# Reshaping a minibinder against arsenate reductase

The surface this binder covered on Bdellovibrio arsenate reductase is a polar patch of loops and helices, where lysines and arginines mix with glutamates around a cysteine and a serine. The binder, a 71-residue miniprotein, laid two helices across it.

Target sequence: MEKWILYHNPKCSKSREALTLLQSQSAAFEVVEYLKNPPSEKDLRAIVAKLQGPLSALVRTKEEEFQSAPFDVQSEEVVIQKILQQPKLLERPLLLTPNAAVIGRPLENIEAEIKRAGK

Starting binder: SMSRREMRRQIRENRERVAILFDILTDLHAMYRRAKGIDPALAQRIDDMISDADDEVERSLNAVERYEALL

Each mutant was built from the best design so far, the current lead, and compared with it. All structures and binding outcomes here were computed, and none was observed in an experiment.

## 1. L25Y, S51A, D52Q

The binder bearing L25Y, S51A and D52Q was predicted to stick far worse than the starting design. Originally, L25 grazed target S13, S51 hydrogen-bonded to target K14 and R105, and D52 formed a salt bridge with target K62. The mutant could not be placed reliably, so the lost hydroxyl, lost charge and added bulk were all suspects.

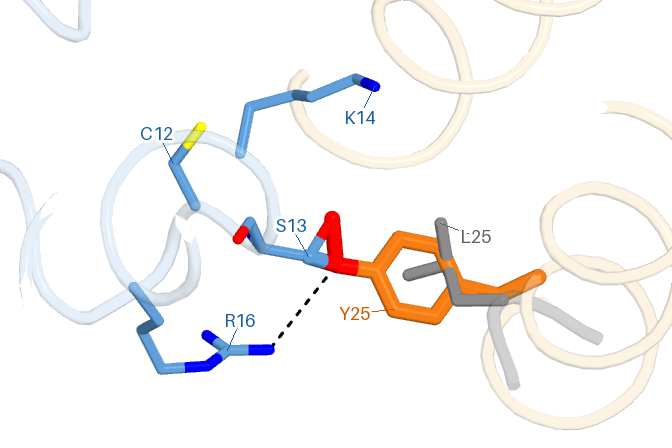
L25Y near target C12, S13, K14 and R16, with the old side chain gray, the new one orange and target residues blue. Each close-up shows one of several predicted models, with close polar atoms joined by dashes; a bond that most other predictions lack is treated as absent in the text.

## 2. L25E, D52H, E58R

On this prediction, L25E, D52H and E58R would make binding much weaker. E58, on helix 2, had hydrogen-bonded to target N9 and paired with target R60 and R92. No dependable complex emerged, but an arginine facing those arginines would plausibly be repelled.

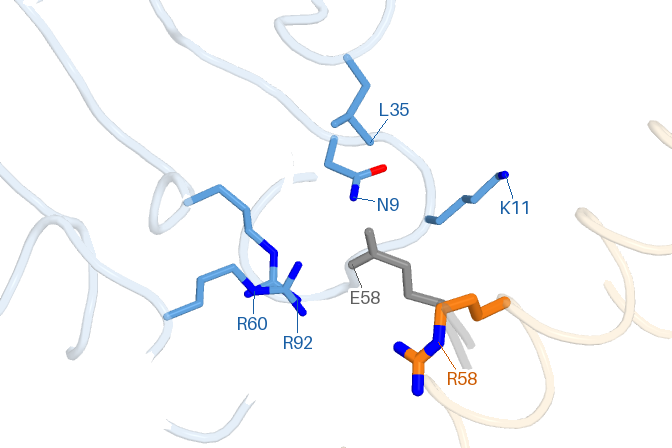
E58R beside target N9, R60 and R92.

## 3. H29S, D52Y, E58N

I'd call H29S, D52Y and E58N a heavy loser for predicted binding. H29 had hydrogen-bonded to target S13 and E17, while the two acids had paired with target K62, R60 and R92. The binder's position was again uncertain. Like the earlier mutants, this one removed D52, though never by itself.

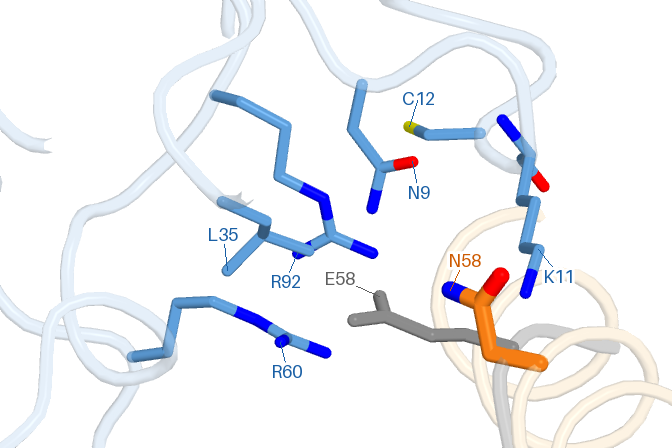
E58N near target N9, R60 and R92.

## 4. F22E, S51D

Applied to the starting design, F22E and S51D favored binding in the model. F22 had only brushed target R16, whereas E22 formed a salt bridge with it. On helix 2, D51 turned serine's hydrogen bonds to target K14 and R105 into salt bridges. Both changes brought negative charge to positive partners, the likely source of the gain. This mutant became the current lead.

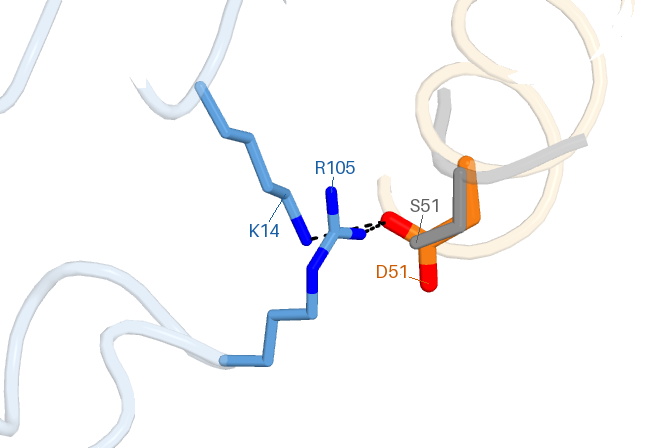
S51D with target K14 and R105.

## 5. D47E, D54E, L61V

With D47E, D54E and L61V, the binder was expected to hold on far worse than the current lead. D47 had paired with target K14, and L61 had rested on target K11. D54 had nestled against target C12 and S13, hydrogen-bonding to the backbone of S13 and K14. Longer acids may have fitted poorly, but there was no trustworthy structure to check.

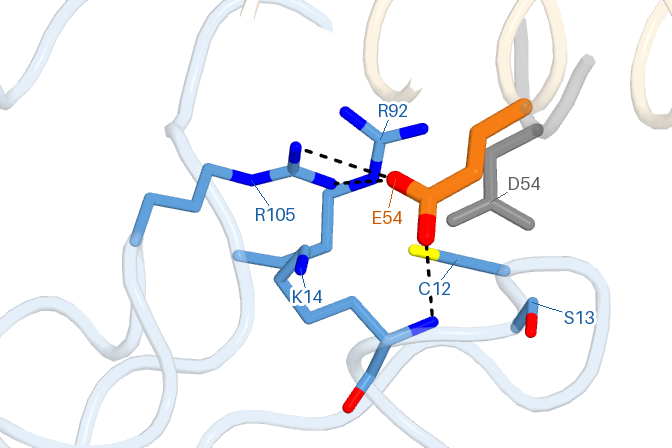
D54E beside target C12, S13 and K14.

## 6. K36R, L61M, E65Q

K36R, L61M and E65Q made computed binding weaker. R36 kept lysine's salt bridge to target E108 and added target E111, while M61 still lay against target K11. Q65 reduced a salt bridge with that same lysine to a hydrogen bond, a possible source of the loss.

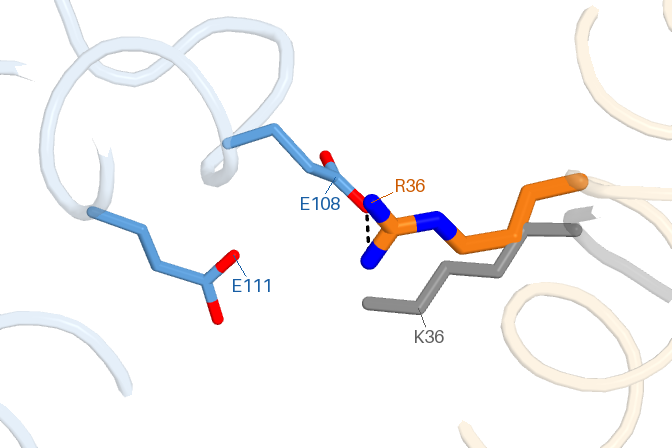
K36R with target E108 and E111.

## 7. E22D, D51E

I'd count E22D and D51E as a predicted loser. The shorter D22 lost its salt bridge to target R16, and the longer E51 left target K14 and R105 for K62. Charge was unchanged, which suggested that side-chain reach mattered at one or both positions.

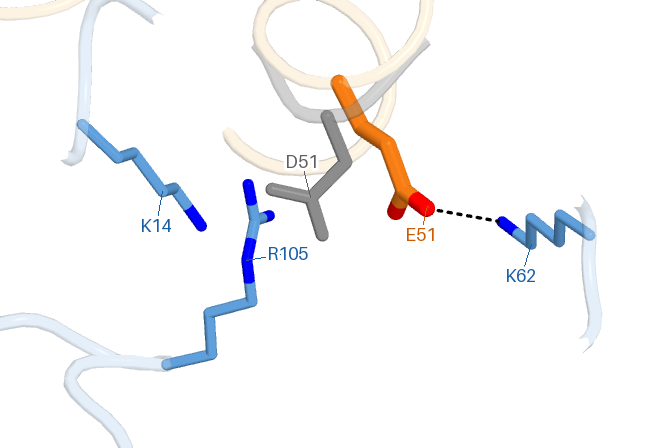
D51E among target K14, K62 and R105.

## 8. T26I, R33K, A41G

T26I, R33K and A41G were about neutral for modelled binding, so the current lead stayed. Binder positions 26 and 41 had no lasting contact before or after. K33 gave up arginine's salt bridge to target E17, perhaps offset by a new one between binder D54 and target R105.

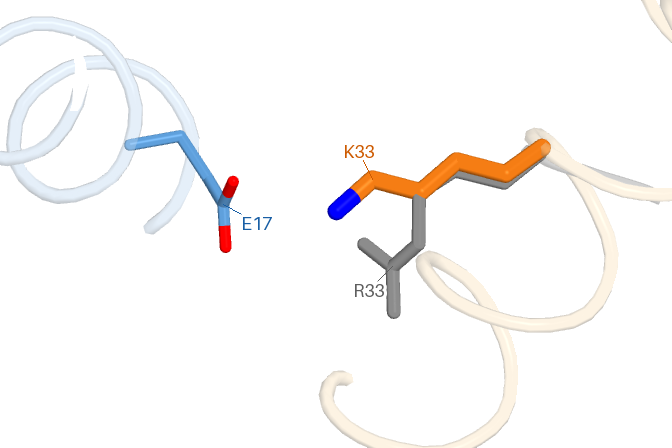
R33K beside target E17.

## 9. K36R, Q44R, V64I

The binder carrying K36R, Q44R and V64I was predicted to stick about as well as the current lead, and was not kept. R36 again reached target E111 as well as E108, while binder positions 44 and 64 stayed off the target. The extra salt bridge brought no evident benefit, and the result hinted that mutant 6 had suffered from its other changes.

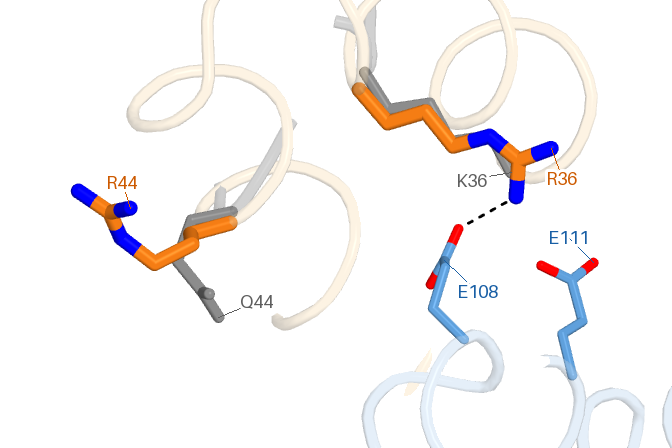
K36R and Q44R, with target E108 and E111.

## 10. E22M, L25E, D47E

By the model's account, E22M, L25E and D47E would make binding much weaker. M22 dropped the salt bridge to target R16, and E25 picked it up. E47 still paired with target K14 and now pressed against it and P106. Elsewhere, binder D54 lost its bond to the target K14 backbone, and binder D55 lost target R92, so helix 2 may have been nudged out of place.

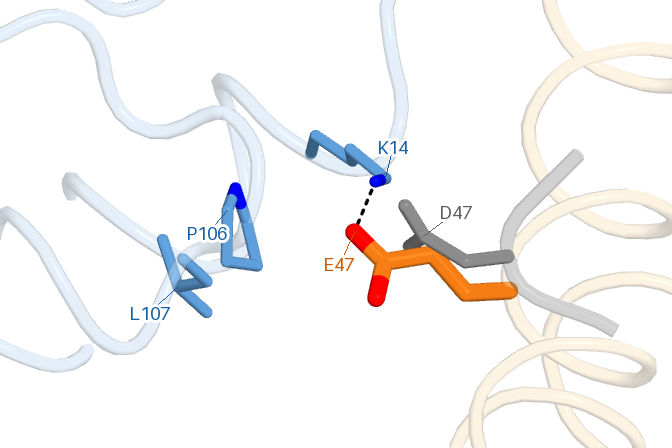
D47E near target K14, P106 and L107.

## 11. D48Q, L61Y, R66K

I'd call D48Q, L61Y and R66K a winner for predicted binding. Y61 lay against target K11 as leucine had, perhaps offering the lysine's hydrocarbon stem a broader face. Q48 just reached target K62, and binder position 66 remained out of contact. Binder D54 gained a salt bridge to target R105, while binder E58 and N62 lost contacts with target K11. No single change could claim the credit, and all three entered the current lead.

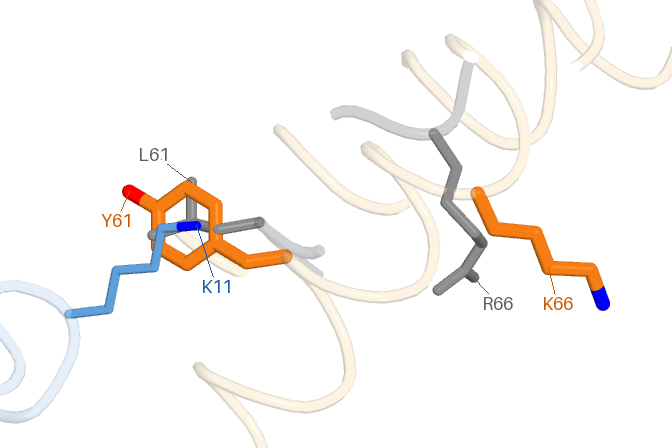
L61Y and R66K, with target K11.

## 12. H29D, Y32N, D55V

Applied to the new lead, H29D, Y32N and D55V strongly disfavored computed binding. D29 traded a hydrogen bond to target S13 for a spot near the like-charged target E17. N32 lost tyrosine's hydrogen bond and packing with target E108, and V55 could not pair with target R60 and R92 as aspartate had. Any of these could have hurt.

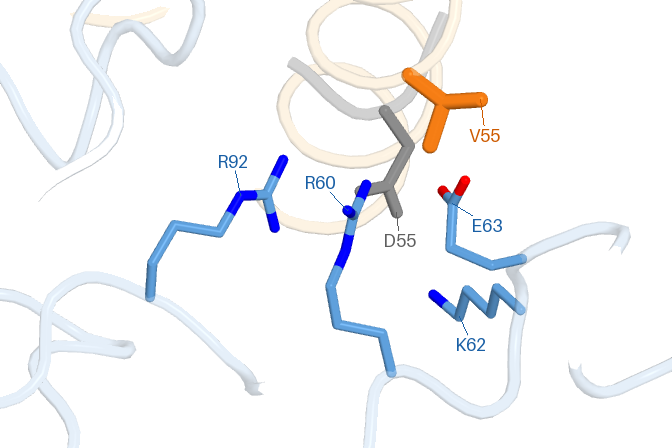
D55V among target R60, K62, E63 and R92.

## 13. R33L, Q48N, D54E

The mutant with R33L, Q48N and D54E stuck far worse than the current lead in the prediction. Binder positions 33 and 48 lost only glancing contacts. E54 kept aspartate's hydrogen bonds and salt bridge, but its packing shifted from target C12 toward K14. Meanwhile, binder D55 lost target R92 and binder E58 lost target N9. The extra methylene probably disturbed the neighboring acids, consistent with mutant 5.

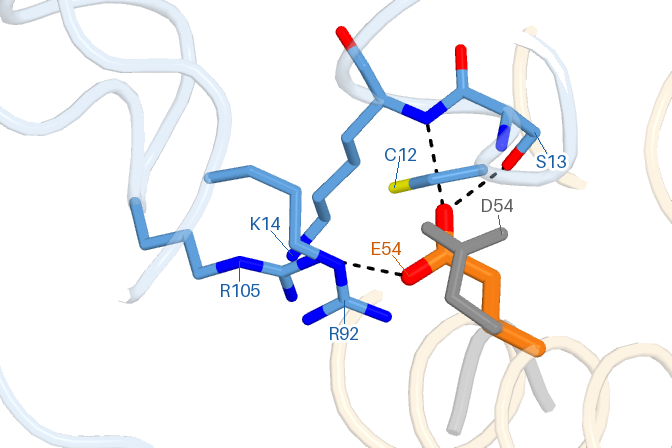
D54E with target C12, S13, K14, R92 and R105.

## 14. Y32E, D47Y, D55W

On this prediction, Y32E, D47Y and D55W would weaken binding greatly. E32 lost hold of target E108, and Y47 leaned on target K14 without the former salt bridge. W55 only skimmed the target where aspartate had paired with its R60 and R92. Aromatic bulk appeared a poor substitute for matched charge.

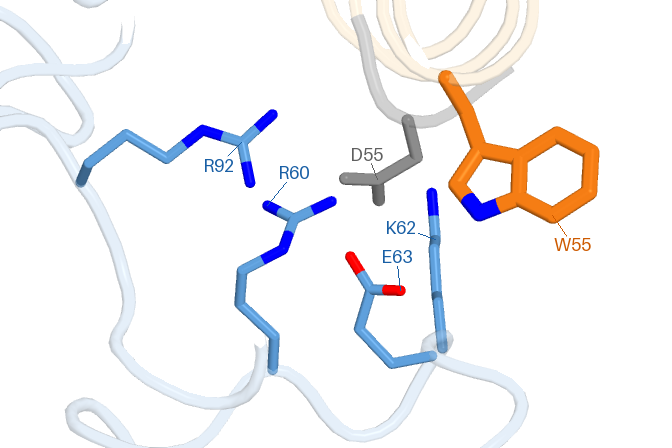
D55W near target R60, K62, E63 and R92.

## 15. E22M, D51S, Y61L

I'd mark E22M, D51S and Y61L a loser for modelled binding. M22 surrendered the salt bridge to target R16, S51 returned to hydrogen bonds with target K14 and R105, and L61 still touched target K11. Undoing parts of both earlier gains supported their value without separating the contributions.

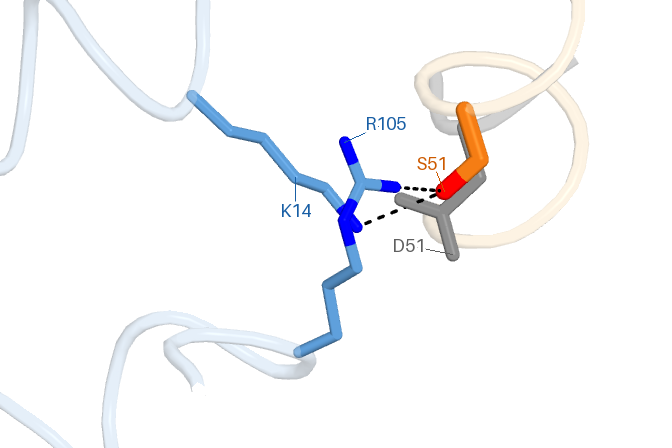
D51S with target K14 and R105.

## 16. Q44R, A53G, N62D

Added to the current lead, Q44R, A53G and N62D favored predicted binding. N62 had hardly reached target K88, but D62 formed a salt bridge with it. Binder positions 44 and 53 made no stable contact, and Q44R had already appeared in a neutral mutant. That made D62 the likeliest contributor, although an indirect effect of the glycine remained possible. All three were carried forward.

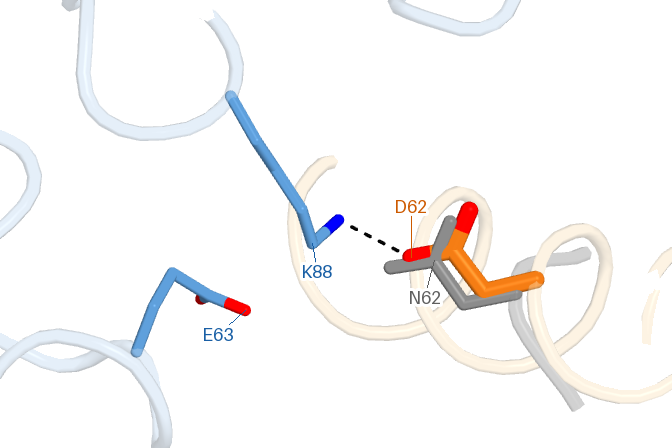
N62D beside target E63 and K88.

## 17. E22L, V57W

The binder bearing E22L and V57W was predicted to stick far worse than the current lead. W57 settled against target K11, which valine had only grazed, but L22 forfeited the salt bridge to target R16. Binder R59 also lost its pairing with target E63. The added packing apparently could not cover those losses, and the large ring may itself have shifted the helix.

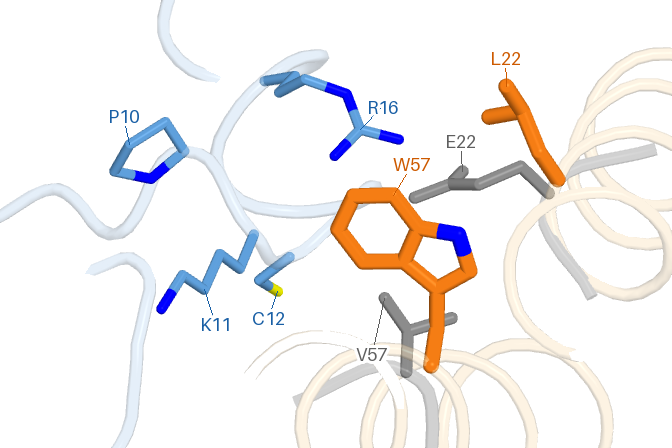
V57W and E22L, with target P10, K11, C12 and R16.

## What this target wants

The best design overall was mutant 16, predicted to bind far better than the start and modelled with a confident interface. It carried F22E, Q44R, D48Q, S51D, A53G, L61Y, N62D and R66K.

Final binder: SMSRREMRRQIRENRERVAILEDILTDLHAMYRRAKGIDPALARRIDQMIDDGDDEVERSYDAVEKYEALL

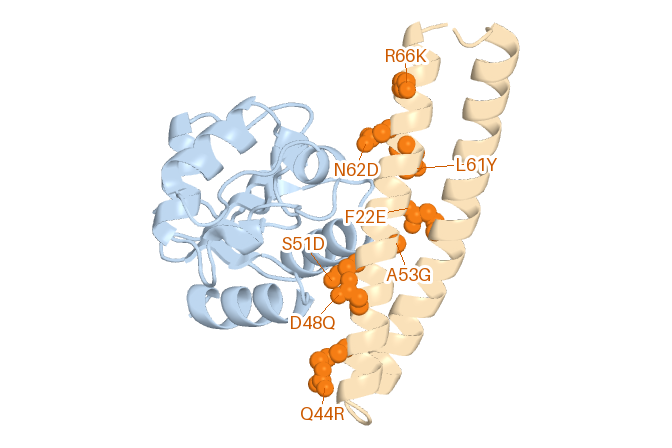
The final complex, with the target pale blue, the binder pale orange and side chains that differ from the start as orange spheres.

The predictions favored an acidic face on binder helix 2. At its center, D54 met the backbone of target S13 and K14, while D55 and E58 paired with target R60 and R92. Around them, D47 engaged target K14, D51 target K14 and R105, D52 target K62, and D62 target K88. Binder Y61 and E65 offered target K11 a ring to lie on and an opposite charge.

On helix 1, the favored design had glutamate at 22 to reach target R16, histidine at 29 to hydrogen-bond with target S13, and Y32 and K36 to meet target E108.

The predictions argued against replacing the central acids with neutral, bulky or positive residues, and against treating aspartate and glutamate as interchangeable. Because changes came in groups, each positional preference remains an inference, but the pattern favored matching both charge and length: aspartate at binder positions 47, 51 and 54, and glutamate at 22.